Side-chain preferences of a nanobody designed against a GreA/GreB domain protein

The target was the transcription elongation factor GreA/GreB C-terminal domain-containing protein from Oxalicibacterium.

Target sequence: MKNQRYLAQHDAATLYQLAEQRLRLDGADIDAAEQLSDIVATANRLQPTTRRKNTVALYASVSYASMLSGQAACITLVPPHEADGAAGKVSVLTPIGLALIGRCCDTTVDVHLPSGRIEKIRILEVRNDANLCRDSMA

Starting nanobody, numbered sequentially along its chain: QVQLQESGGGLVQAGGSLRLSCAGSGRTSSILFSAWFRQAPGKEREFVSSIYMPRDTTVYRDSVKGRFTIARDNAANAVYLQMNSLKPEDTAVYYCAAPFLYGEYPYWGQGTQVTVSS

In silico complex, binder last:
Amino acid sequence: MKNQRYLAQHDAATLYQLAEQRLRLDGADIDAAEQLSDIVATANRLQPTTRRKNTVALYASVSYASMLSGQAACITLVPPHEADGAAGKVSVLTPIGLALIGRCCDTTVDVHLPSGRIEKIRILEVRNDANLCRDSMA
Amino acid sequence: QVQLQESGGGLVQAGGSLRLSCAGSGRTSSILFSAWFRQAPGKEREFVSSIYMPRDTTVYRDSVKGRFTIARDNAANAVYLQMNSLKPEDTAVYYCAAPFLYGEYPYWGQGTQVTVSS
């Protein structure tokens, strides 16, 4: 149960294409793209008729909290080109995005920060059908 | 556009109890998390507890787990921190805070002093 990820087939295909595109560009996020490629390669595939509403997909709204620092947020995971911090839209290629993608609600996951520190977070809620962070923008 | 106001601090003997309250005003219906932090003289501000209000899921720093309880007061649009079995090392200014962006807390109260005498 620990460290497992679950992706629907179409999400896995989209994430694979994102990772492949970034690897070709040889940009600043090449390490993140390699991590995403590995995540997609090892994730369990959800059957076409099975949906797990409590797993983090692209465009999911995710509420989480750090068990140590108190960092807490509600974010929407998006492709890098759609990132918008003011709207709570966070790229899947960020440390938090990579930690969350494919993970289940009510699990604790590790975020590997650029500083080298590891932050443990708990996923408190996943919503794949609504942006529960929208109203926080005033 | 959120304003937070702490209350309930004071002086208490070791082993005693206090209840802190954090009242919100402004666009408080959009706040999904509330957290308590504290700062003792000469130390950095540290996390104490948080609550994810849609599901009432709580998180505590280890040193307060079992002694402190965070909960919301639905009727008062407030969050409280019940502090039991207080120790001198709990002496600090306590702040309530709410996040806006991931990993950031732009909304802070002014703080309330808690002093625990031995």

None of these binders was made or assayed, so every structure and every effect on binding is a prediction.

The first variant, G103->A + Y105->T in CDR3, gave a large predicted loss against the starting nanobody, which remained the working design. Binder G103 had only grazed target Q71, A72 and A73, while Y105 had rested on target G70 and hydrogen-bonded to its backbone. The variant could not be placed reliably on the target. An added methyl group may have crowded the strand, or the shorter threonine may have failed to reach G70.

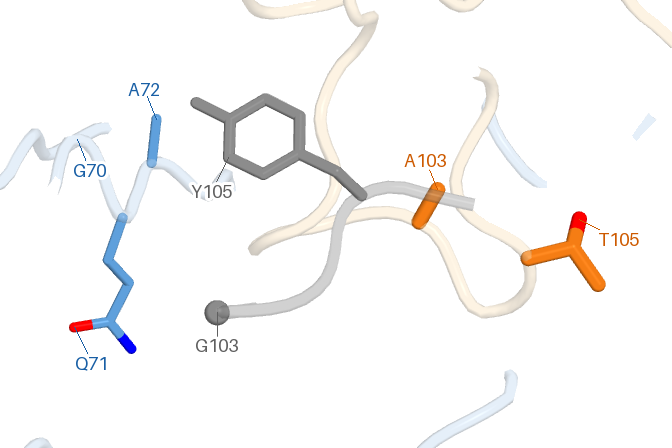
G103->A + Y105->T laid onto the earlier pose beside target G70, Q71 and A72, with old side chains gray, new ones orange and target residues blue. Each close-up shows one of several predicted models, with close polar atoms joined by dashes; the text counts only contacts that most of the models share.

R27->K + F100->W left predicted binding about the same and was not kept. In CDR1, lysine met target A138 and hydrogen-bonded to its backbone, which arginine had scarcely approached. In CDR3, tryptophan lay against target M137 as phenylalanine had. Binder Y102 also gained a hydrogen bond to the backbone of target G88, yet the added contacts brought no net benefit.

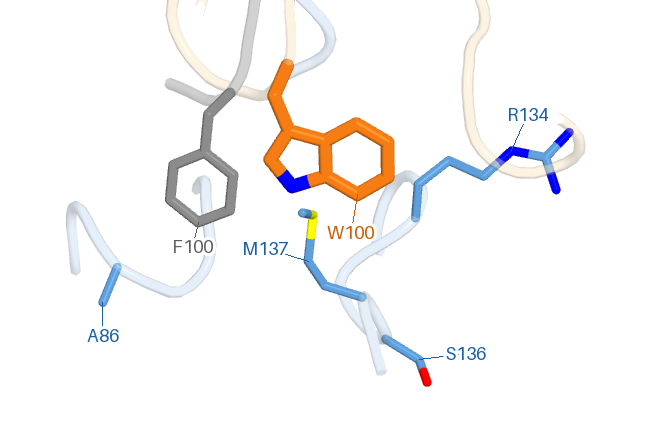
F100->W with target A86, R134, S136 and M137.

With Y52->L + Y105->R, the modelled interface deteriorated severely, and no dependable pose emerged. Y52 in CDR2 had packed against target S63, L124 and E125 and hydrogen-bonded to S63 and E125. Leucine cannot form those side-chain bonds, and arginine replaced the ring over target G70 with a flexible, charged chain. Either edit could have been responsible.

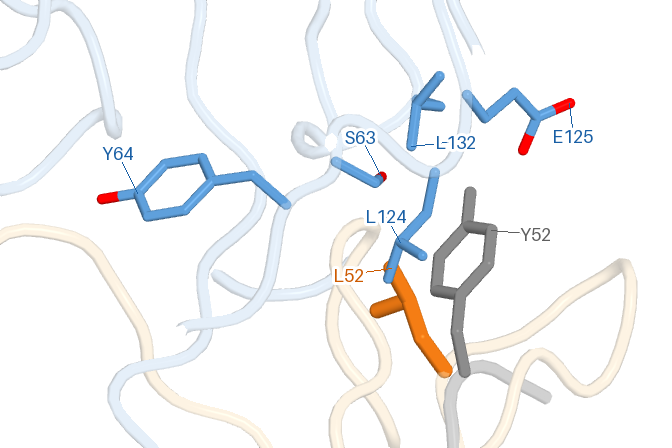
Y52->L laid onto the earlier pose near target S63, Y64, L124 and E125.

On its own, Y52->S was predicted to weaken binding greatly, leaving the nanobody's placement uncertain. Serine retains a hydroxyl but holds it much closer to the backbone. The tyrosine ring probably served both to cover target L124 and to carry its hydroxyl out to S63 and E125.

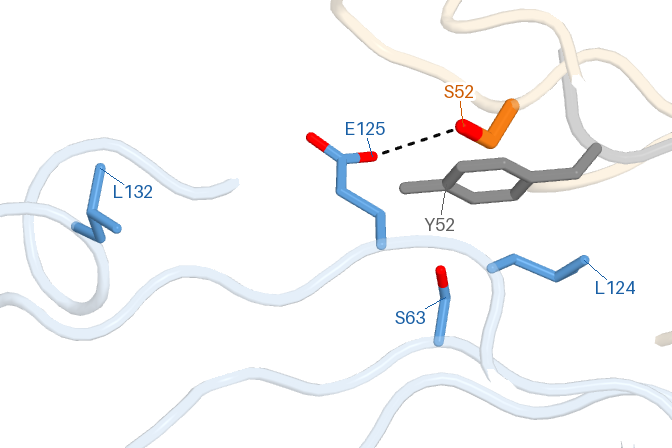
Y52->S with target S63, L124, E125 and L132.

T57->A + Y102->F produced a predicted gain and became the working design. Alanine in CDR2 preserved threonine's contact with target L124. In CDR3, Y102 had only brushed target A73, whereas phenylalanine packed against target G88. Binder F47 and V59 also gained contacts with target M67. A smaller, nonpolar residue at 57 may have let this face settle closer, although neither edit was tried alone.

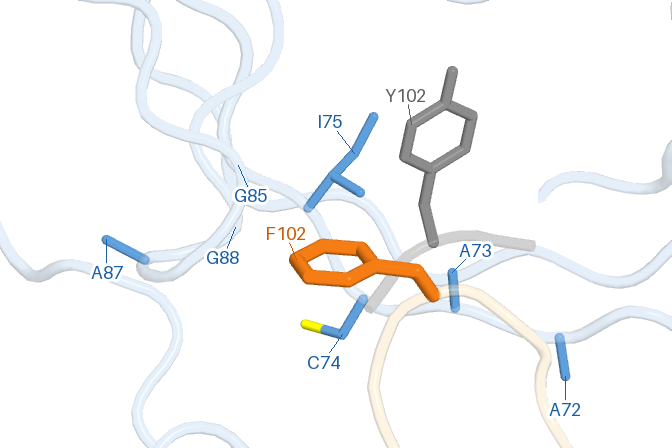
Y102->F among target A73, I75, G85 and G88.

F33->M + P99->F was predicted to be highly damaging. F33 in CDR1 had lain against target A72 and L124, and P99 in CDR3 had made only glancing contact with A72. No trustworthy pose was found to explain the result. Loss of a rigid ring from this nonpolar patch and crowding by a new ring at 99 were both plausible causes.

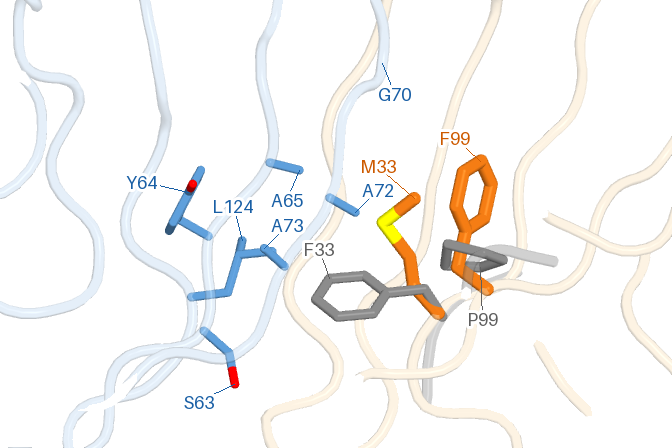
F33->M + P99->F laid onto the earlier pose near target Y64, A72, A73 and L124.

The CDR1 edit L32->K was predicted to be tolerated, with no advantage, and was not carried forward. Leucine had touched target S136, while lysine sat near the like charge of target R127. That this normally unfavorable pairing made so little difference suggested that the interface depended little on position 32.

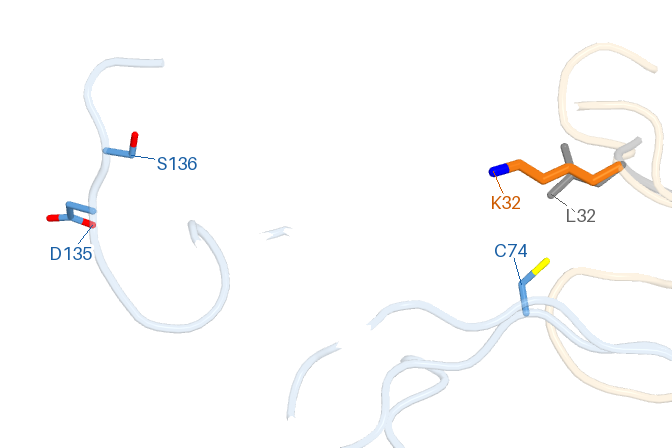
L32->K with target C74, D135 and S136.

A large predicted loss followed L32->K + Y52->V, and the complex had no well-defined arrangement. Because the lysine alone had been neutral in the same working design, valine was the likely cause. Short and branched, it could neither match tyrosine's reach across target L124 nor hydrogen-bond to S63 and E125.

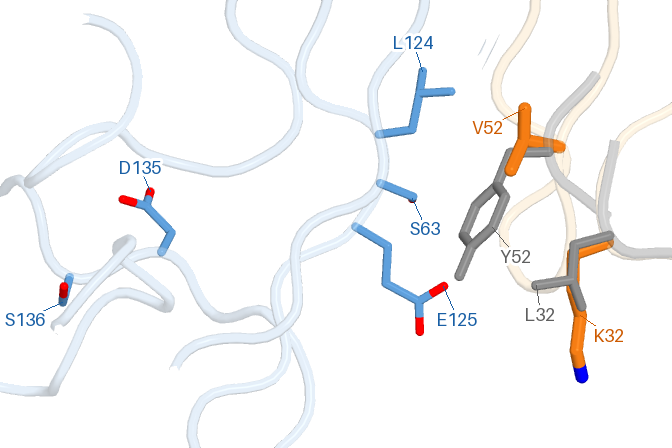
L32->K + Y52->V with target S63, L124, E125 and S136.

L32->S + G103->I was predicted to diminish binding sharply. In the working design, L32 touched target S136 and G103 formed a backbone-to-backbone hydrogen bond with target A72; the variant had no reliable pose. Such a bond brings the main chains close together, so a bulky isoleucine may have obstructed it, though a contribution from serine could not be excluded.

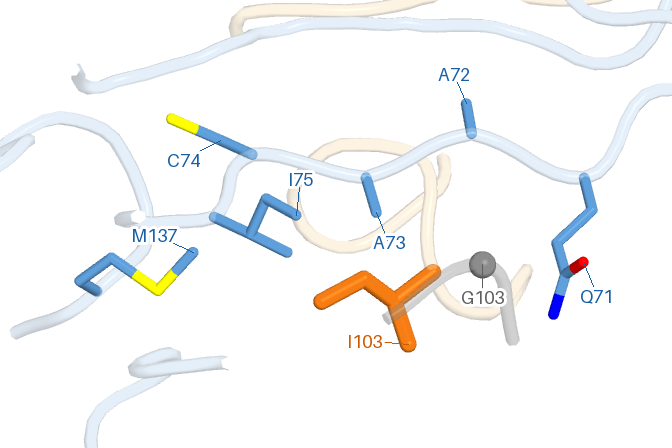
G103->I laid onto the earlier pose beside target Q71, A72, A73 and C74.

F33->Y caused a steep predicted loss, with no convincing placement of the binder. The sole difference was a hydroxyl on the ring that had contacted target A72 and L124. This nonpolar site probably lacked either room for that group or a partner to compensate for its removal from water.

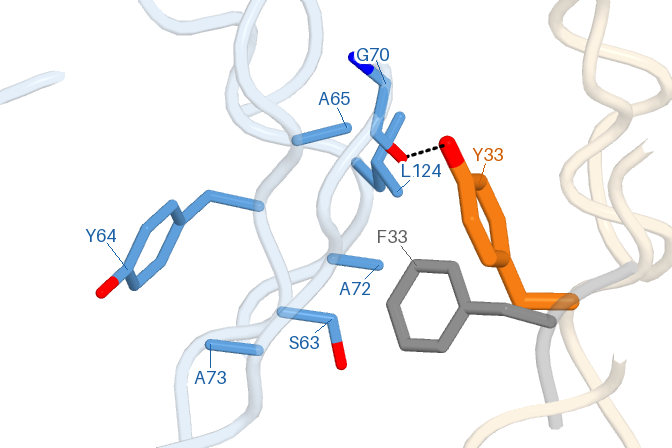
F33->Y among target Y64, A65, A72 and L124.

The modelled interface deteriorated markedly with the CDR2 pair Y52->V + R55->K, and its geometry became uncertain. R55 had formed a salt bridge with target D106 and leaned on E125. Lysine keeps the charge but has less reach and fewer hydrogen-bond donors. Its effect could not be judged, since losing tyrosine's bonds to target S63 and E125 might have sufficed.

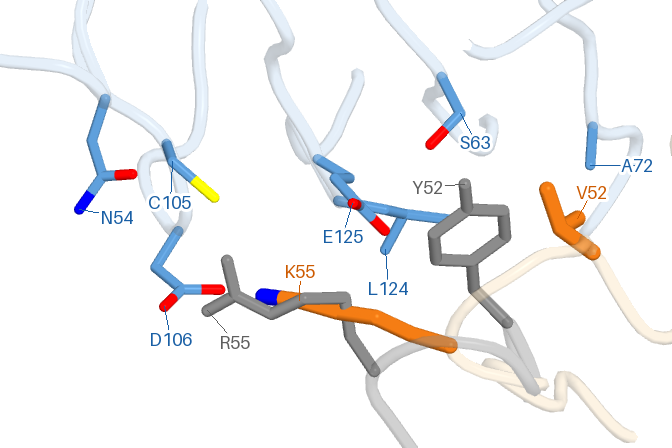
Y52->V + R55->K with target S63, D106, L124 and E125.

In CDR1, S30->V + F33->L was predicted to weaken binding substantially and yielded no credible pose. S30 had barely reached target S136, whereas F33 was seated on A72 and L124. Leucine is hydrophobic but lacks a flat aromatic face, so a poorer fit at 33 seemed the likelier explanation, although the edits were not separated.

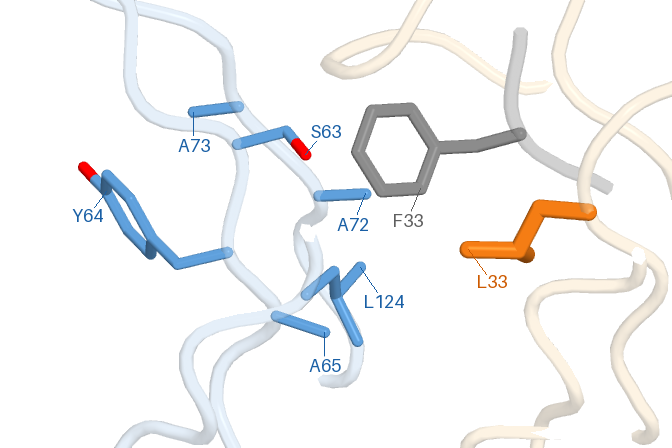
F33->L among target Y64, A72, A73 and L124.

F102->L made no appreciable difference to predicted binding and was set aside. Leucine lay against target G85, whereas phenylalanine had met G88. This CDR3 position could apparently accept a nonaromatic side chain by using a neighboring part of the surface.

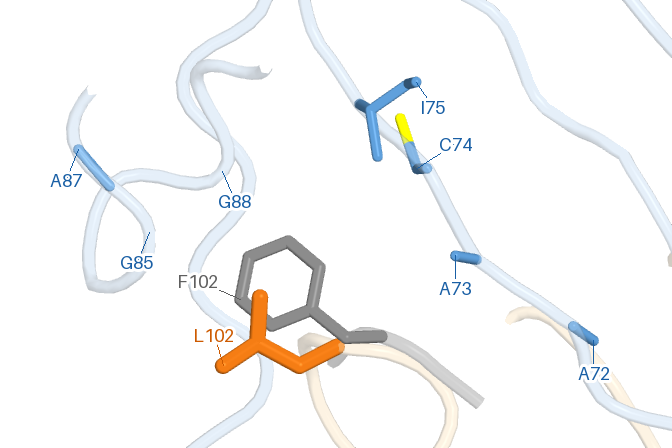
F102->L with target I75, G85, A87 and G88.

L101->K + F102->Y was predicted to boost binding, and the pair joined A57 in the working design. Binder L101 had packed against target M137, but lysine had no persistent partner. The restored tyrosine contacted target I75 as well as G88. Broader packing at 102 or a residue better suited to solvent at 101 could have helped, and the credit could not be divided.

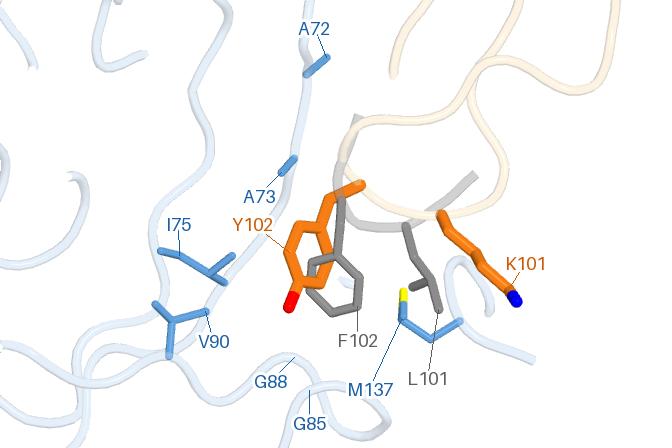
L101->K + F102->Y with target I75, G88, V90 and M137.

For F33->M + R55->Q, the predicted loss was large and the pose unresolved. F33 had by then contacted target Y64, A72, A73 and L124. R55 had paired with target D106, hydrogen-bonded to the L124 backbone and rested on E125. Neutral glutamine cannot make a salt bridge, and flexible methionine may have filled the ring's site poorly; either or both could have mattered.

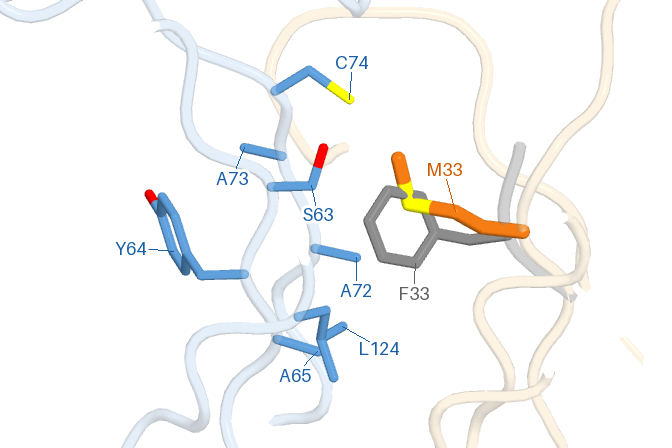
F33->M laid onto the earlier pose near target Y64, A72, A73 and L124.

F33->P was predicted to be severely damaging. Proline kept none of the ring's contacts with target Y64, A72, A73 and L124, and the nanobody shifted. Binder Y52 left target S63, gaining contact with A65 and a hydrogen bond to the G70 backbone, while binder F47 lost target M67. The phenylalanine thus appeared to help position the whole binding face, though proline may also have distorted CDR1.

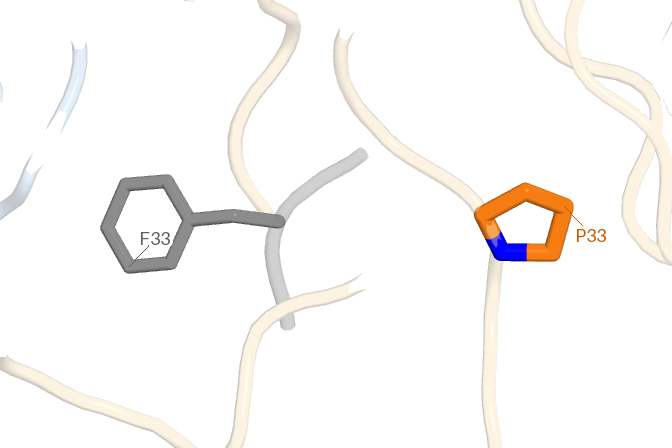
F33->P, with the old binder laid onto the new pose.

A57->T + Y105->F was predicted to diminish binding greatly. Both positions kept their packing, 57 against target L124 and 105 against target G70, but the hydrogen bond to the G70 backbone disappeared with the tyrosine hydroxyl. That lost bond, the return of threonine's bulk, or both may have accounted for the result.

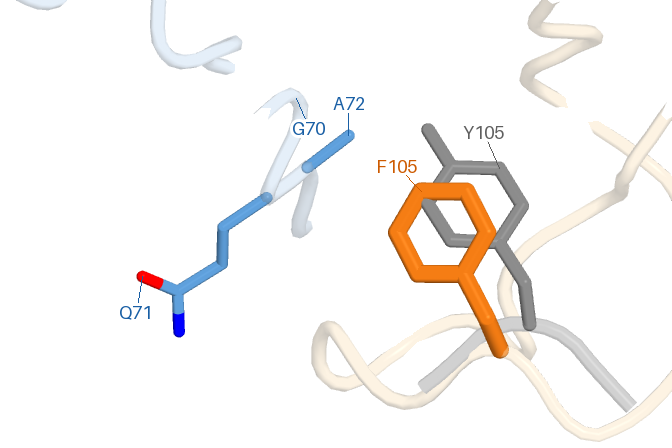
Y105->F beside target G70, Q71 and A72.

P99->T was predicted to strengthen binding and was adopted into the working design. Neither residue at this CDR3 position held a steady contact with the target, so the effect was probably indirect, perhaps through release of proline's backbone constraint. Binder R27 gained a hydrogen bond to the backbone of target A138, the backbone of binder S30 bonded to target S136, and binder P54 met target R134. In exchange, F33 lost target Y64 and A73, and Y52 lost its hydrogen bond to target S63.

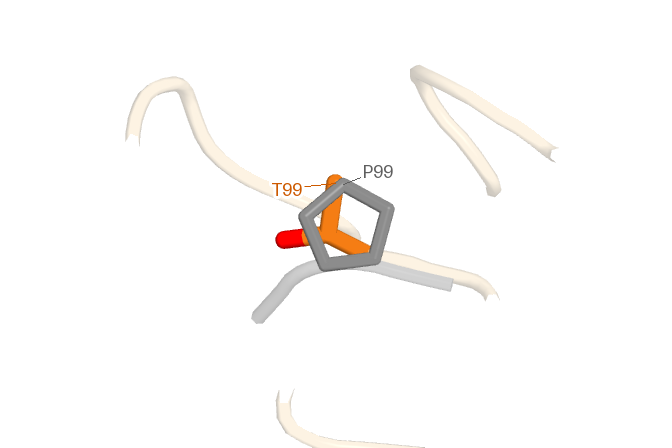
P99->T, with the old binder laid onto the new pose.

The best design overall carried T57->A + P99->T + L101->K, position 102 having returned to tyrosine. It showed a large predicted gain over the starting nanobody, and its interface was modelled with confidence.

Final sequence: QVQLQESGGGLVQAGGSLRLSCAGSGRTSSILFSAWFRQAPGKEREFVSSIYMPRDATVYRDSVKGRFTIARDNAANAVYLQMNSLKPEDTAVYYCAATFKYGEYPYWGQGTQVTVSS

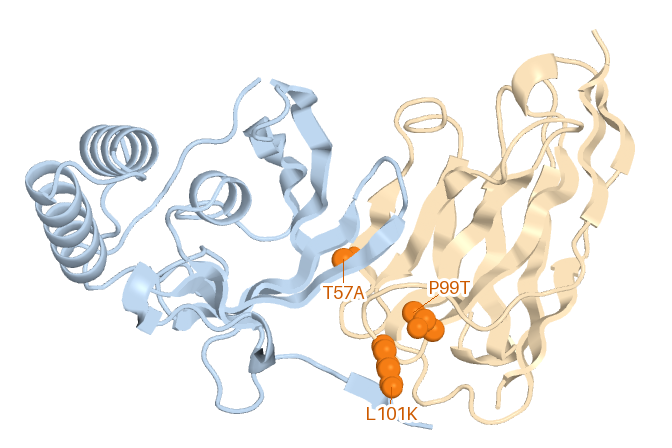
The final complex, with the target pale blue, the binder pale orange and side chains that differ from the start as orange spheres.

Taken together, the predictions favored an aromatic core on the binder: phenylalanine at 33 against target A72 and L124, and tyrosine at 52, covering target L124 and hydrogen-bonding to E125. Beside it, the best design had arginine at 55 paired with target D106 and a small alanine at 57 against L124. In CDR3, the backbones of G103 and F100 bonded to those of target A72 and S136, respectively, while Y102 now bonded to target S63 and K101 touched M137. The framework also took part, with F47 along target M67 to G70 and D62 paired with target K120, although neither position was varied.

The predictions also favored threonine over proline at 99, and allowed some latitude at 27, 32, 100 and 102. They argued against replacing F33, even with tyrosine, or shortening Y52. Less certainly, because those edits never came alone, they favored keeping R55, leaving 103 as glycine and retaining Y105, although that tyrosine was not among the final design's contacts.